Biochemist: The target is a winged helix-turn-helix domain-containing protein from Planktothrix.

Target sequence: MCQSLYLKPLEWRCLNRDLQDPYLPKTYKQRIQIILLTDEGKTQSEICQLLGCSAMTARRWMLMTKQGKAEQWNNQPIGRPQKVNQDYLLRLEELLKHRPKEFGSKSEYWKAKSLAKQLKREFGVEISDRHINRLLKQRGLTLAEFNANLQGESTL

Starting nanobody, numbered sequentially: QVQLQESGGGLVQAGGSLRLSCAASGQTSSLDVMGWFRQAPGKEREFVALINLDNDNTYYADSVQGRFTISRDNAETTVYLQMNSLKPEDTAVYYCAAGAVPSYSSLERYGYWGQGTQVTVSS

The predicted pose of the binder on its target:
Amino acid sequence: MCQSLYLKPLEWRCLNRDLQDPYLPKTYKQRIQIILLTDEGKTQSEICQLLGCSAMTARRWMLMTKQGKAEQWNNQPIGRPQKVNQDYLLRLEELLKHRPKEFGSKSEYWKAKSLAKQLKREFGVEISDRHINRLLKQRGLTLAEFNANLQGESTL
Amino acid sequence: QVQLQESGGGLVQAGGSLRLSCAASGQTSSLDVMGWFRQAPGKEREFVALINLDNDNTYYADSVQGRFTISRDNAETTVYLQMNSLKPEDTAVYYCAAGAVPSYSSLERYGYWGQGTQVTVSS
């Protein structure tokens, strides 16, 4: 049996439970995987080989684990007063470049609800479908127009 | 909710080859790793090989490095273990395992296990 080096028993159980979530974004899944492998005593080199993550990403989450901050794997930046910030908006635009199926959805195209759900998983901030549509309109797009453009691209 | 089925075991002469298969069915989208473990009579179950299903990175036990190759079918959640240059000490029940964290040192990372397939290597 491998000994737990850094995680409290509750943290270990919660991370294993969270890892079973089929809607967990790949980035967050990888953070949890790094945390659990660090807790098993794996080196940075071993973690990069096993997960295919960058050395920078592995080093960051190994350090967070060793500092007792593993529970912050999905936290928002400290001191943020707003629900929606620039990082949220940049991520919204990034998601629109990919299909929902890449994130565990059966839908071929994004809907405001599915975008809100995905962003809630990544940022912990829930906003309404109407708010998502307003944010897109501020950037000159509707989901209908964007989904139509996505149909014209044979990238996936 | 995930079922694993091994096949391909059997009796082979030393120096020979076998190819094991493991088909995963059910809710396989949560799996990030599949691998092979083996257990000889009277011994503990030991790691053989793993493949990370996200990027196809592989990892092997020292005892099989260079002789065994793990691979998978891109279209299905099926993994294969090609075993070459087999030795009598490779005789064991081979188990397919699957989980969410690639680990070669913790059986608890593998939440799903097959029933096992016997590999016997005669001298």
């Amino acid at each position: 049996m491998c000994q737990s080096l850094y995680l409290k028993p509750l943290e270990w159980r919660c991370l294993n439970r969270d890892l079973q979530d089929p809607y967990l974004p790949k980035t967050y899944k990888q953070r949890i995987q790094i945390i659990l492998l660090t807790d098993e005593g794996k080196t940075q080199s071993e973690i990069c080989q096993l997960l295919g993550c960058s050395a920078m990403t592995a080093r960051r989450w190994m350090l967070m684990t060793k500092q007792g901050k593993a529970e912050q794997w999905n936290n928002q930046p400290i001191g943020r007063p707003q629900k929606v910030n620039q990082d949220y908006l940049l991520r919204l635009e990034e998601l629109l470049k990919h299909r929902p199926k890449e994130f565990g959805s059966k839908s071929e195209y994004w809907k405001a609800k599915s975008l809100a759900k995905q962003l809630k998983r990544e940022f912990g901030v829930e906003i309404s479908d109407r708010h998502i549509n307003r944010l897109l309109k501020q950037r000159g797009l509707t989901l209908a127009e964007f989904n139509a453009n996505l149909q014209g691209e044979s990238t996936l | 909710q995930v079922q694993l089925q091994e096949s391909g075991g059997g009796l082979v002469q030393a120096g020979g080859s076998l190819r094991l298969s493991c088909a995963a069915s059910g809710q396989t989208s949560s799996l990030d790793v599949m691998g092979w473990f083996r257990q000889a009579p009277g011994k503990e179950r030991e790691f053989v090989a793993l493949i990370n299903l996200d990027n196809d990175n592989t990892y092997y036990a020292d005892s099989v490095q260079g002789r065994f190759t793990i691979s998978r079918d891109n279209a299905e959640t099926t993994v294969y273990l090609q075993m070459n240059s087999l030795k009598p000490e490779d005789t064991a029940v081979y188990y397919c395992a699957a989980g969410a964290v690639p680990s070669y040192s913790s059986l608890e990372r593998y939440g799903y296990w097959g029933q096992g397939t016997q590999v016997t290597v005669s001298s």

Structural biologist: Every structure and outcome here is computed, not measured.

Biochemist: The first mutant is Y104D, in the binder's CDR3. The tyrosine rests against target K42 and L50 and hydrogen-bonds to E46. Is the prediction better, worse or a tie?

Structural biologist: Better, so it becomes the incumbent. D104 keeps the contact with target L50 and forms a salt bridge with K42. A negative charge probably suits that loop lysine better than a ring does.

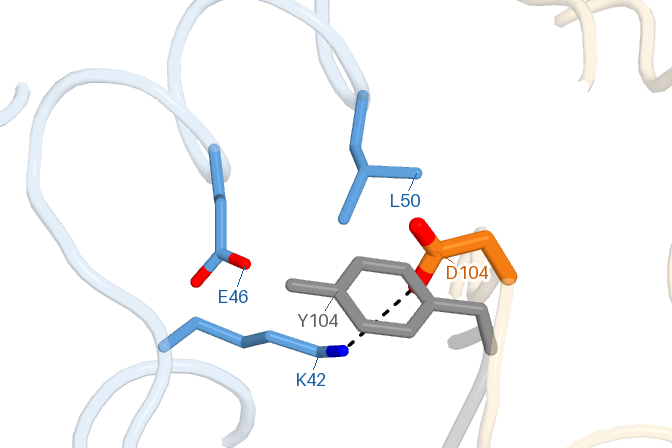
Y104D beside target K42, E46 and L50, with the old side chain gray, the new one orange and the target's residues blue. Each close-up shows one of several predicted models, with close polar atoms joined by dashes; the text counts only contacts that most of the models share.

Biochemist: P102V/D104V replaces that aspartate and a CDR3 proline that starts out against target L50 and L51. Is predicted binding gained or reduced?

Structural biologist: Greatly reduced, with no reliable placement on the target. Losing the salt bridge or the proline's rigidity could each be responsible.

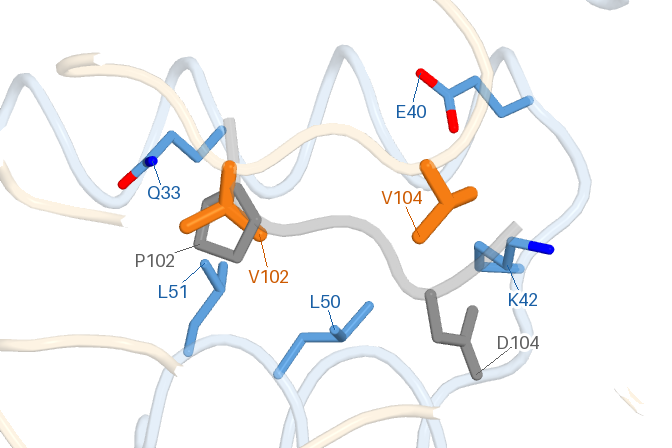
P102V/D104V with target Q33, E40, K42, L50 and L51.

Biochemist: A100Q/P102Y/D104Y changes those positions again, plus A100, which touches target L19 and hydrogen-bonds through its backbone to Q33. Does predicted binding improve on the incumbent?

Structural biologist: No, it declines sharply, and the docking is uncertain. The starting design accommodates Y104, so I suspect crowding at 100 or 102.

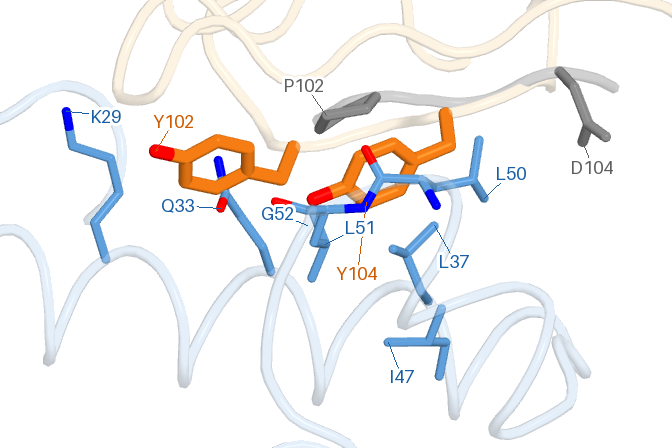
P102Y and D104Y, laid onto the earlier design's pose, with target K29, Q33, L37, I47, L50, L51 and G52.

Biochemist: In Y59W/S103V/S105Q, CDR2's Y59 lies against target Q49 and L50. In CDR3, S103 grazes target E40 and L50, and S105 hydrogen-bonds to K42. How does it fare in the predictions?

Structural biologist: Far worse, with no trustworthy complex. Every replacement is larger, so fit may be the problem, but none can be singled out.

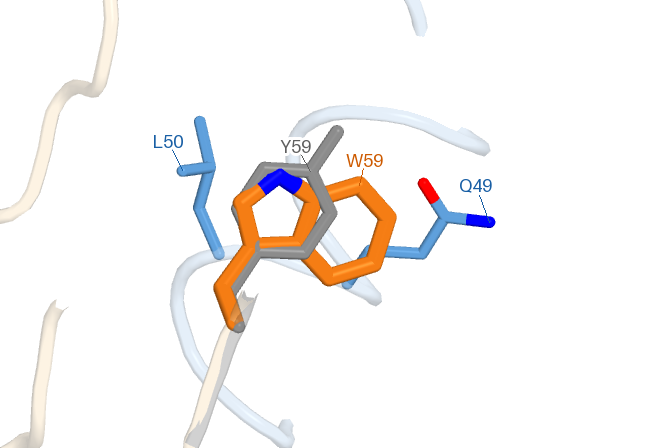
Y59W, laid onto the earlier design's pose, with target Q49 and L50.

Biochemist: Now S30F/R109Y. CDR1's S30 just brushes target Q20. CDR3's R109 hydrogen-bonds to target N16, touches L36 and forms a salt bridge with E40. Does this damage predicted binding?

Structural biologist: It doesn't; it improves, and both changes carry forward. The pose shifts, F30 meets target P22, and Y109 lies against W12, N16 and L36, hydrogen-bonding to W12. Covering nonpolar surface plausibly outweighs the lost salt bridge, though the two rings share the credit.

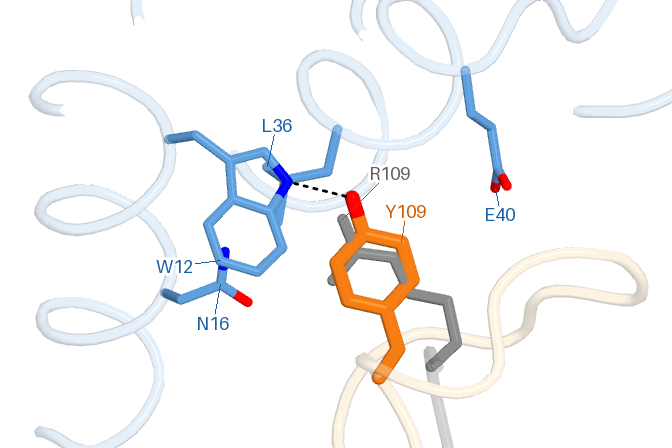
R109Y with target W12, N16, L36 and E40.

Biochemist: N57E/Y59F is all CDR2. N57 hydrogen-bonds to the backbone of target Q49, and Y59 leans on Q49 and L50. Would predicted binding be unaffected?

Structural biologist: No, it would drop steeply, leaving no dependable pose. Glutamate cannot donate a hydrogen bond to a backbone carbonyl as asparagine can, which may matter, but Y59 loses its hydroxyl too.

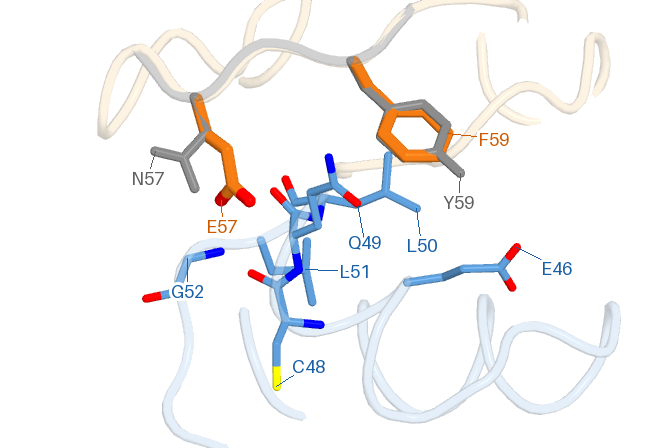
N57E/Y59F, laid onto the earlier design's pose, with target E46, C48, Q49, L50, L51 and G52.

Biochemist: L50K changes the binder's L50, in CDR2, which touches the target's own L50. Does it come out better, worse or tied?

Structural biologist: Far worse, and the prediction settles on no convincing complex. Putting a charge against a hydrophobic side chain is the likely cost.

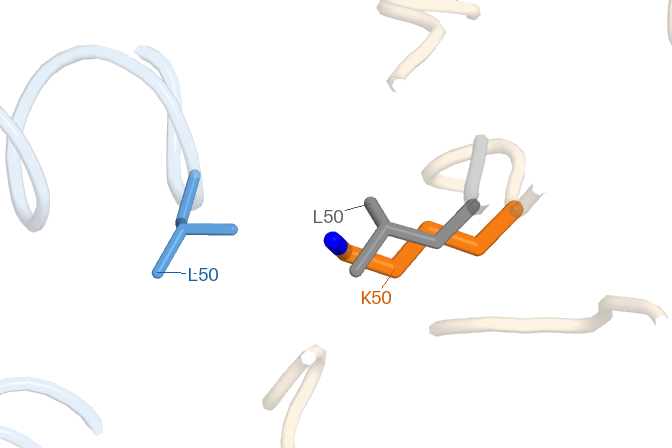
Binder L50K beside target L50.

Biochemist: Y59L swaps the ring against target Q49 and L50 for leucine. Is modelled binding gained or reduced?

Structural biologist: Neither; it's about unchanged, and the incumbent stays. L59 gives up target Q49 but still meets L50, so hydrophobic contact there seems sufficient. It also makes N57E the likelier culprit in N57E/Y59F.

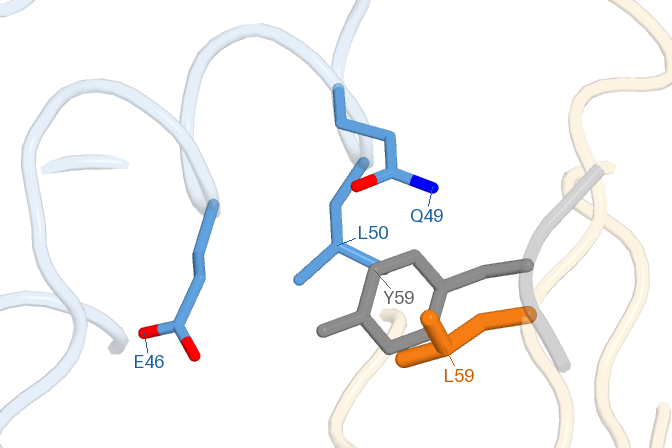
Y59L with target E46, Q49 and L50.

Biochemist: D32S, in CDR1, replaces an aspartate that forms a salt bridge with target K29 and a hydrogen bond with Q33. Has predicted binding improved?

Structural biologist: Yes, and this is the new incumbent. S32 hydrogen-bonds to both residues, while the binder's D54 moves its salt bridge from target K26 to K29. Serine may satisfy this polar spot with less cost in shedding water, while D54 balances the lysine's charge.

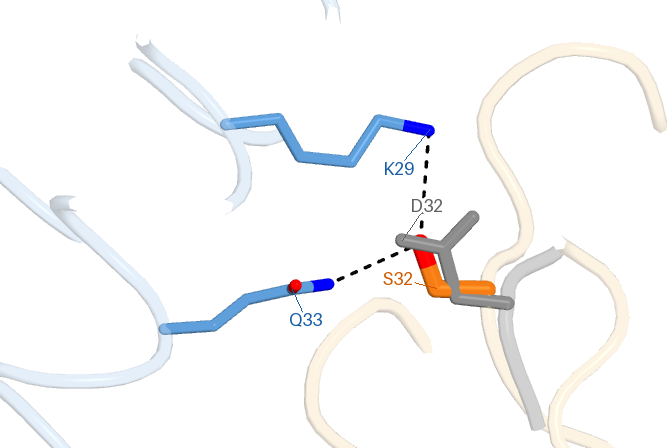
D32S with target K29 and Q33.

Biochemist: L50Y returns to the binder leucine that touches target L50. How does it fare against the incumbent?

Structural biologist: It is predicted to fare worse. Y50 keeps that contact and adds a hydrogen bond to the target leucine's backbone, but binder S103 and S105 lose theirs to target E40. The larger ring may nudge CDR3 out of place.

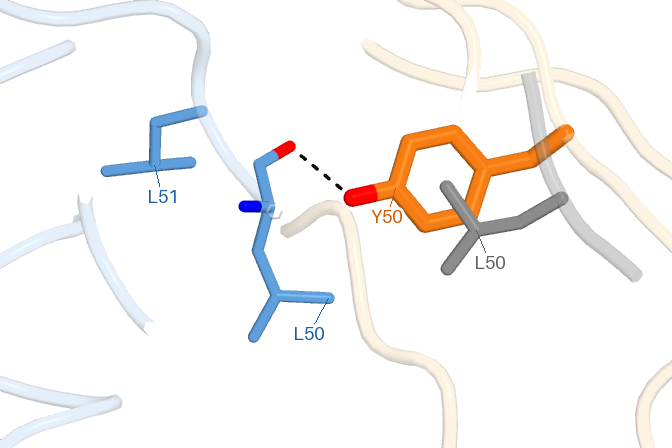
Binder L50Y with target L50 and L51.

Biochemist: L50F/V101D/S103N changes that same leucine, along with CDR3's V101, which rests on target L37, and S103, which hydrogen-bonds to target E40. Does modelled binding suffer?

Structural biologist: It does, severely, and no credible pose emerges. Aspartate against a leucine looks costly, though either other change could contribute.

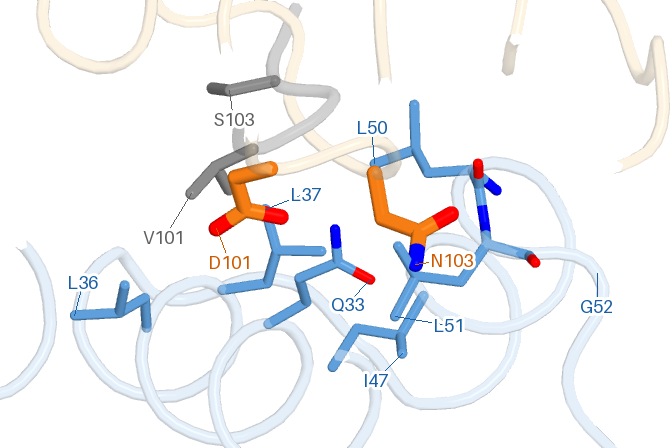
V101D and S103N, laid onto the earlier design's pose, with target Q33, L36, L37, I47, L50, L51 and G52.

Biochemist: S105K replaces a serine that hydrogen-bonds to target E40 and K42. Is it true that predicted binding would be unaffected?

Structural biologist: Yes, essentially, so the incumbent stands. K105 hydrogen-bonds to the backbone of target E40 instead and makes no salt bridge. The serine's particular bonds appear dispensable.

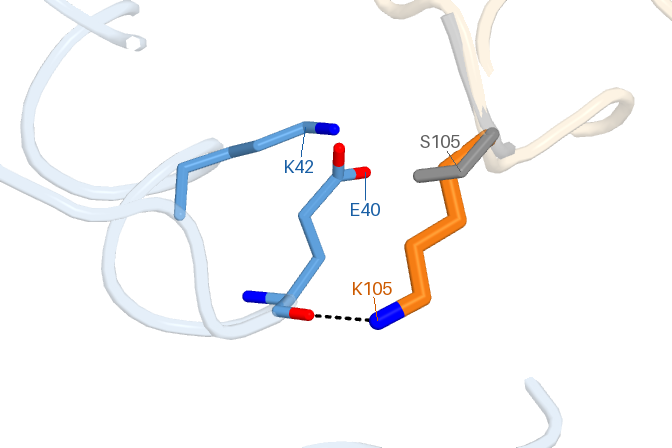
S105K with target E40 and K42.

Biochemist: P102G removes the proline ring, which now sits against target L51. Is the prediction better, worse or a tie?

Structural biologist: Far worse. G102 only skims target L37 and L50, and binder Y109 loses its hydrogen bond to W12. Glycine probably leaves the hydrophobic patch underfilled and loosens CDR3.

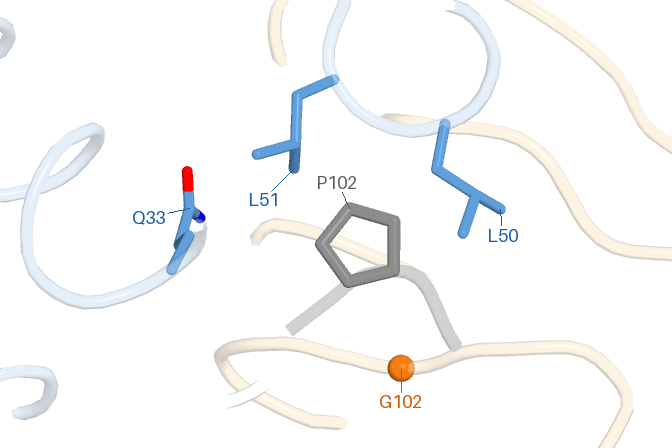
P102G with target Q33, L50 and L51.

Biochemist: F30E/P102V changes that proline together with F30, which currently lies against target Q20. Is predicted binding gained or reduced?

Structural biologist: Reduced. E30 scarcely reaches target Q20. V102 contacts target L50 and L51, and its backbone hydrogen-bonds to Q33, but binder S32 and A100 lose their bonds to that glutamine. Either the missing aromatic ring or an altered CDR3 shape could explain it.

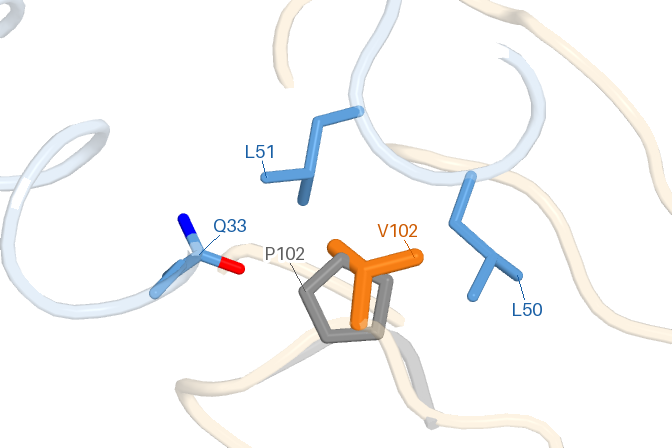
P102V with target Q33, L50 and L51.

Biochemist: Y109W enlarges the ring that touches target W12, N16 and L36 and hydrogen-bonds to W12. Does modelled binding improve?

Structural biologist: No, it is on a par, and we keep the tyrosine. W109 still covers target W12 and L36 but hydrogen-bonds to E40 instead. A broad ring seems to matter more than the choice of hydrogen-bond partner.

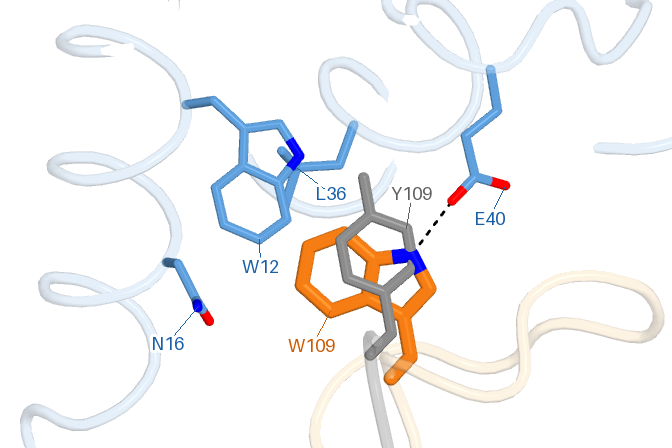
Y109W with target W12, N16, L36 and E40.

Biochemist: S103Y/Y109V replaces that same tyrosine and the serine bonded to target E40. How does it fare in the predictions?

Structural biologist: Far worse. Y103 lies against target L37 and E40 without the hydrogen bond, and V109 reaches only W12. Valine may be too short to span across to L36, though bulk at 103 could hurt as well.

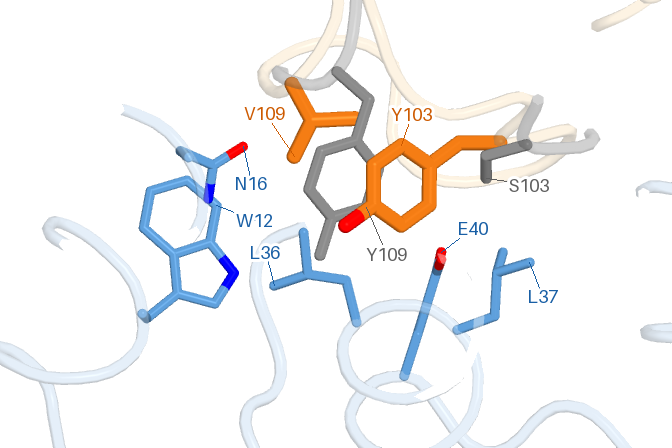
S103Y/Y109V with target W12, N16, L36, L37 and E40.

Biochemist: In F30Y/A100S/E108Q, F30 touches target Q20, A100 touches L19 and bonds through its backbone to Q33, and CDR3's E108 lies against W12. Does this damage predicted binding?

Structural biologist: It doesn't; it improves, and all three changes are kept. Y30 rests on target P22, S100 retains the backbone bond without the L19 contact, and Q108 stays against W12. Binder N52 and N57 gain hydrogen bonds to the backbone of target L51 and L50, respectively, while S32 loses its bond to Q33 and S105 its bond to E40. A subtle reseating may help, but the contacts don't reveal which change matters.

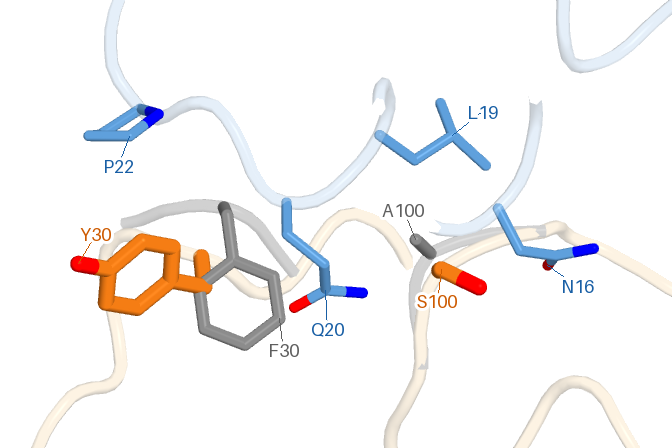
F30Y and A100S with target N16, L19, Q20 and P22.

Biochemist: Which design is best overall?

Structural biologist: That one, carrying S30Y/D32S/A100S/Y104D/E108Q/R109Y. It is predicted to bind far better than the start, and its modelled interface is confident.

Final sequence: QVQLQESGGGLVQAGGSLRLSCAASGQTSYLSVMGWFRQAPGKEREFVALINLDNDNTYYADSVQGRFTISRDNAETTVYLQMNSLKPEDTAVYYCAAGSVPSDSSLQYYGYWGQGTQVTVSS

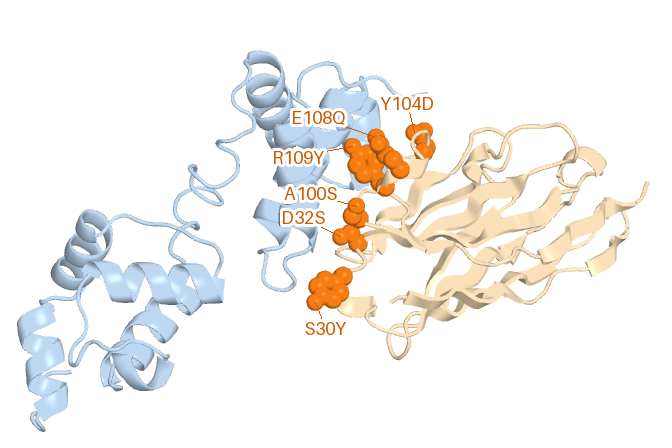
The final complex, with the target pale blue, the binder pale orange and the side chains that differ from the start as orange spheres.

Biochemist: So what does this target want from a binder?

Structural biologist: The predictions favor compact hydrophobic residues against its helical leucines: binder V101 on target L37, P102 on L51, and leucine at binder 50. Either tyrosine or leucine at 59 can cover target L50. They also favor tyrosine or tryptophan at 109 across target W12 and L36, and probably an aromatic residue at 30 near P22.

Among polar contacts, the clearest preferences are aspartate at 104 for target K42 and serine at 32 for K29, which binder D54 also engages. The best design keeps asparagines at 52, 55 and 57 bonded to the target's backbone from Q49 to L51, and serines at 103 and 106 bonded to E40. Position 105 tolerates lysine as well as serine.

The predictions argue against lysine or tyrosine at binder 50 and glycine at 102. On weaker evidence, because these come only in combinations, they also disfavor acidic residues at 30, 57 and 101, other replacements for P102, larger side chains at 103, and valine at 104 or 109.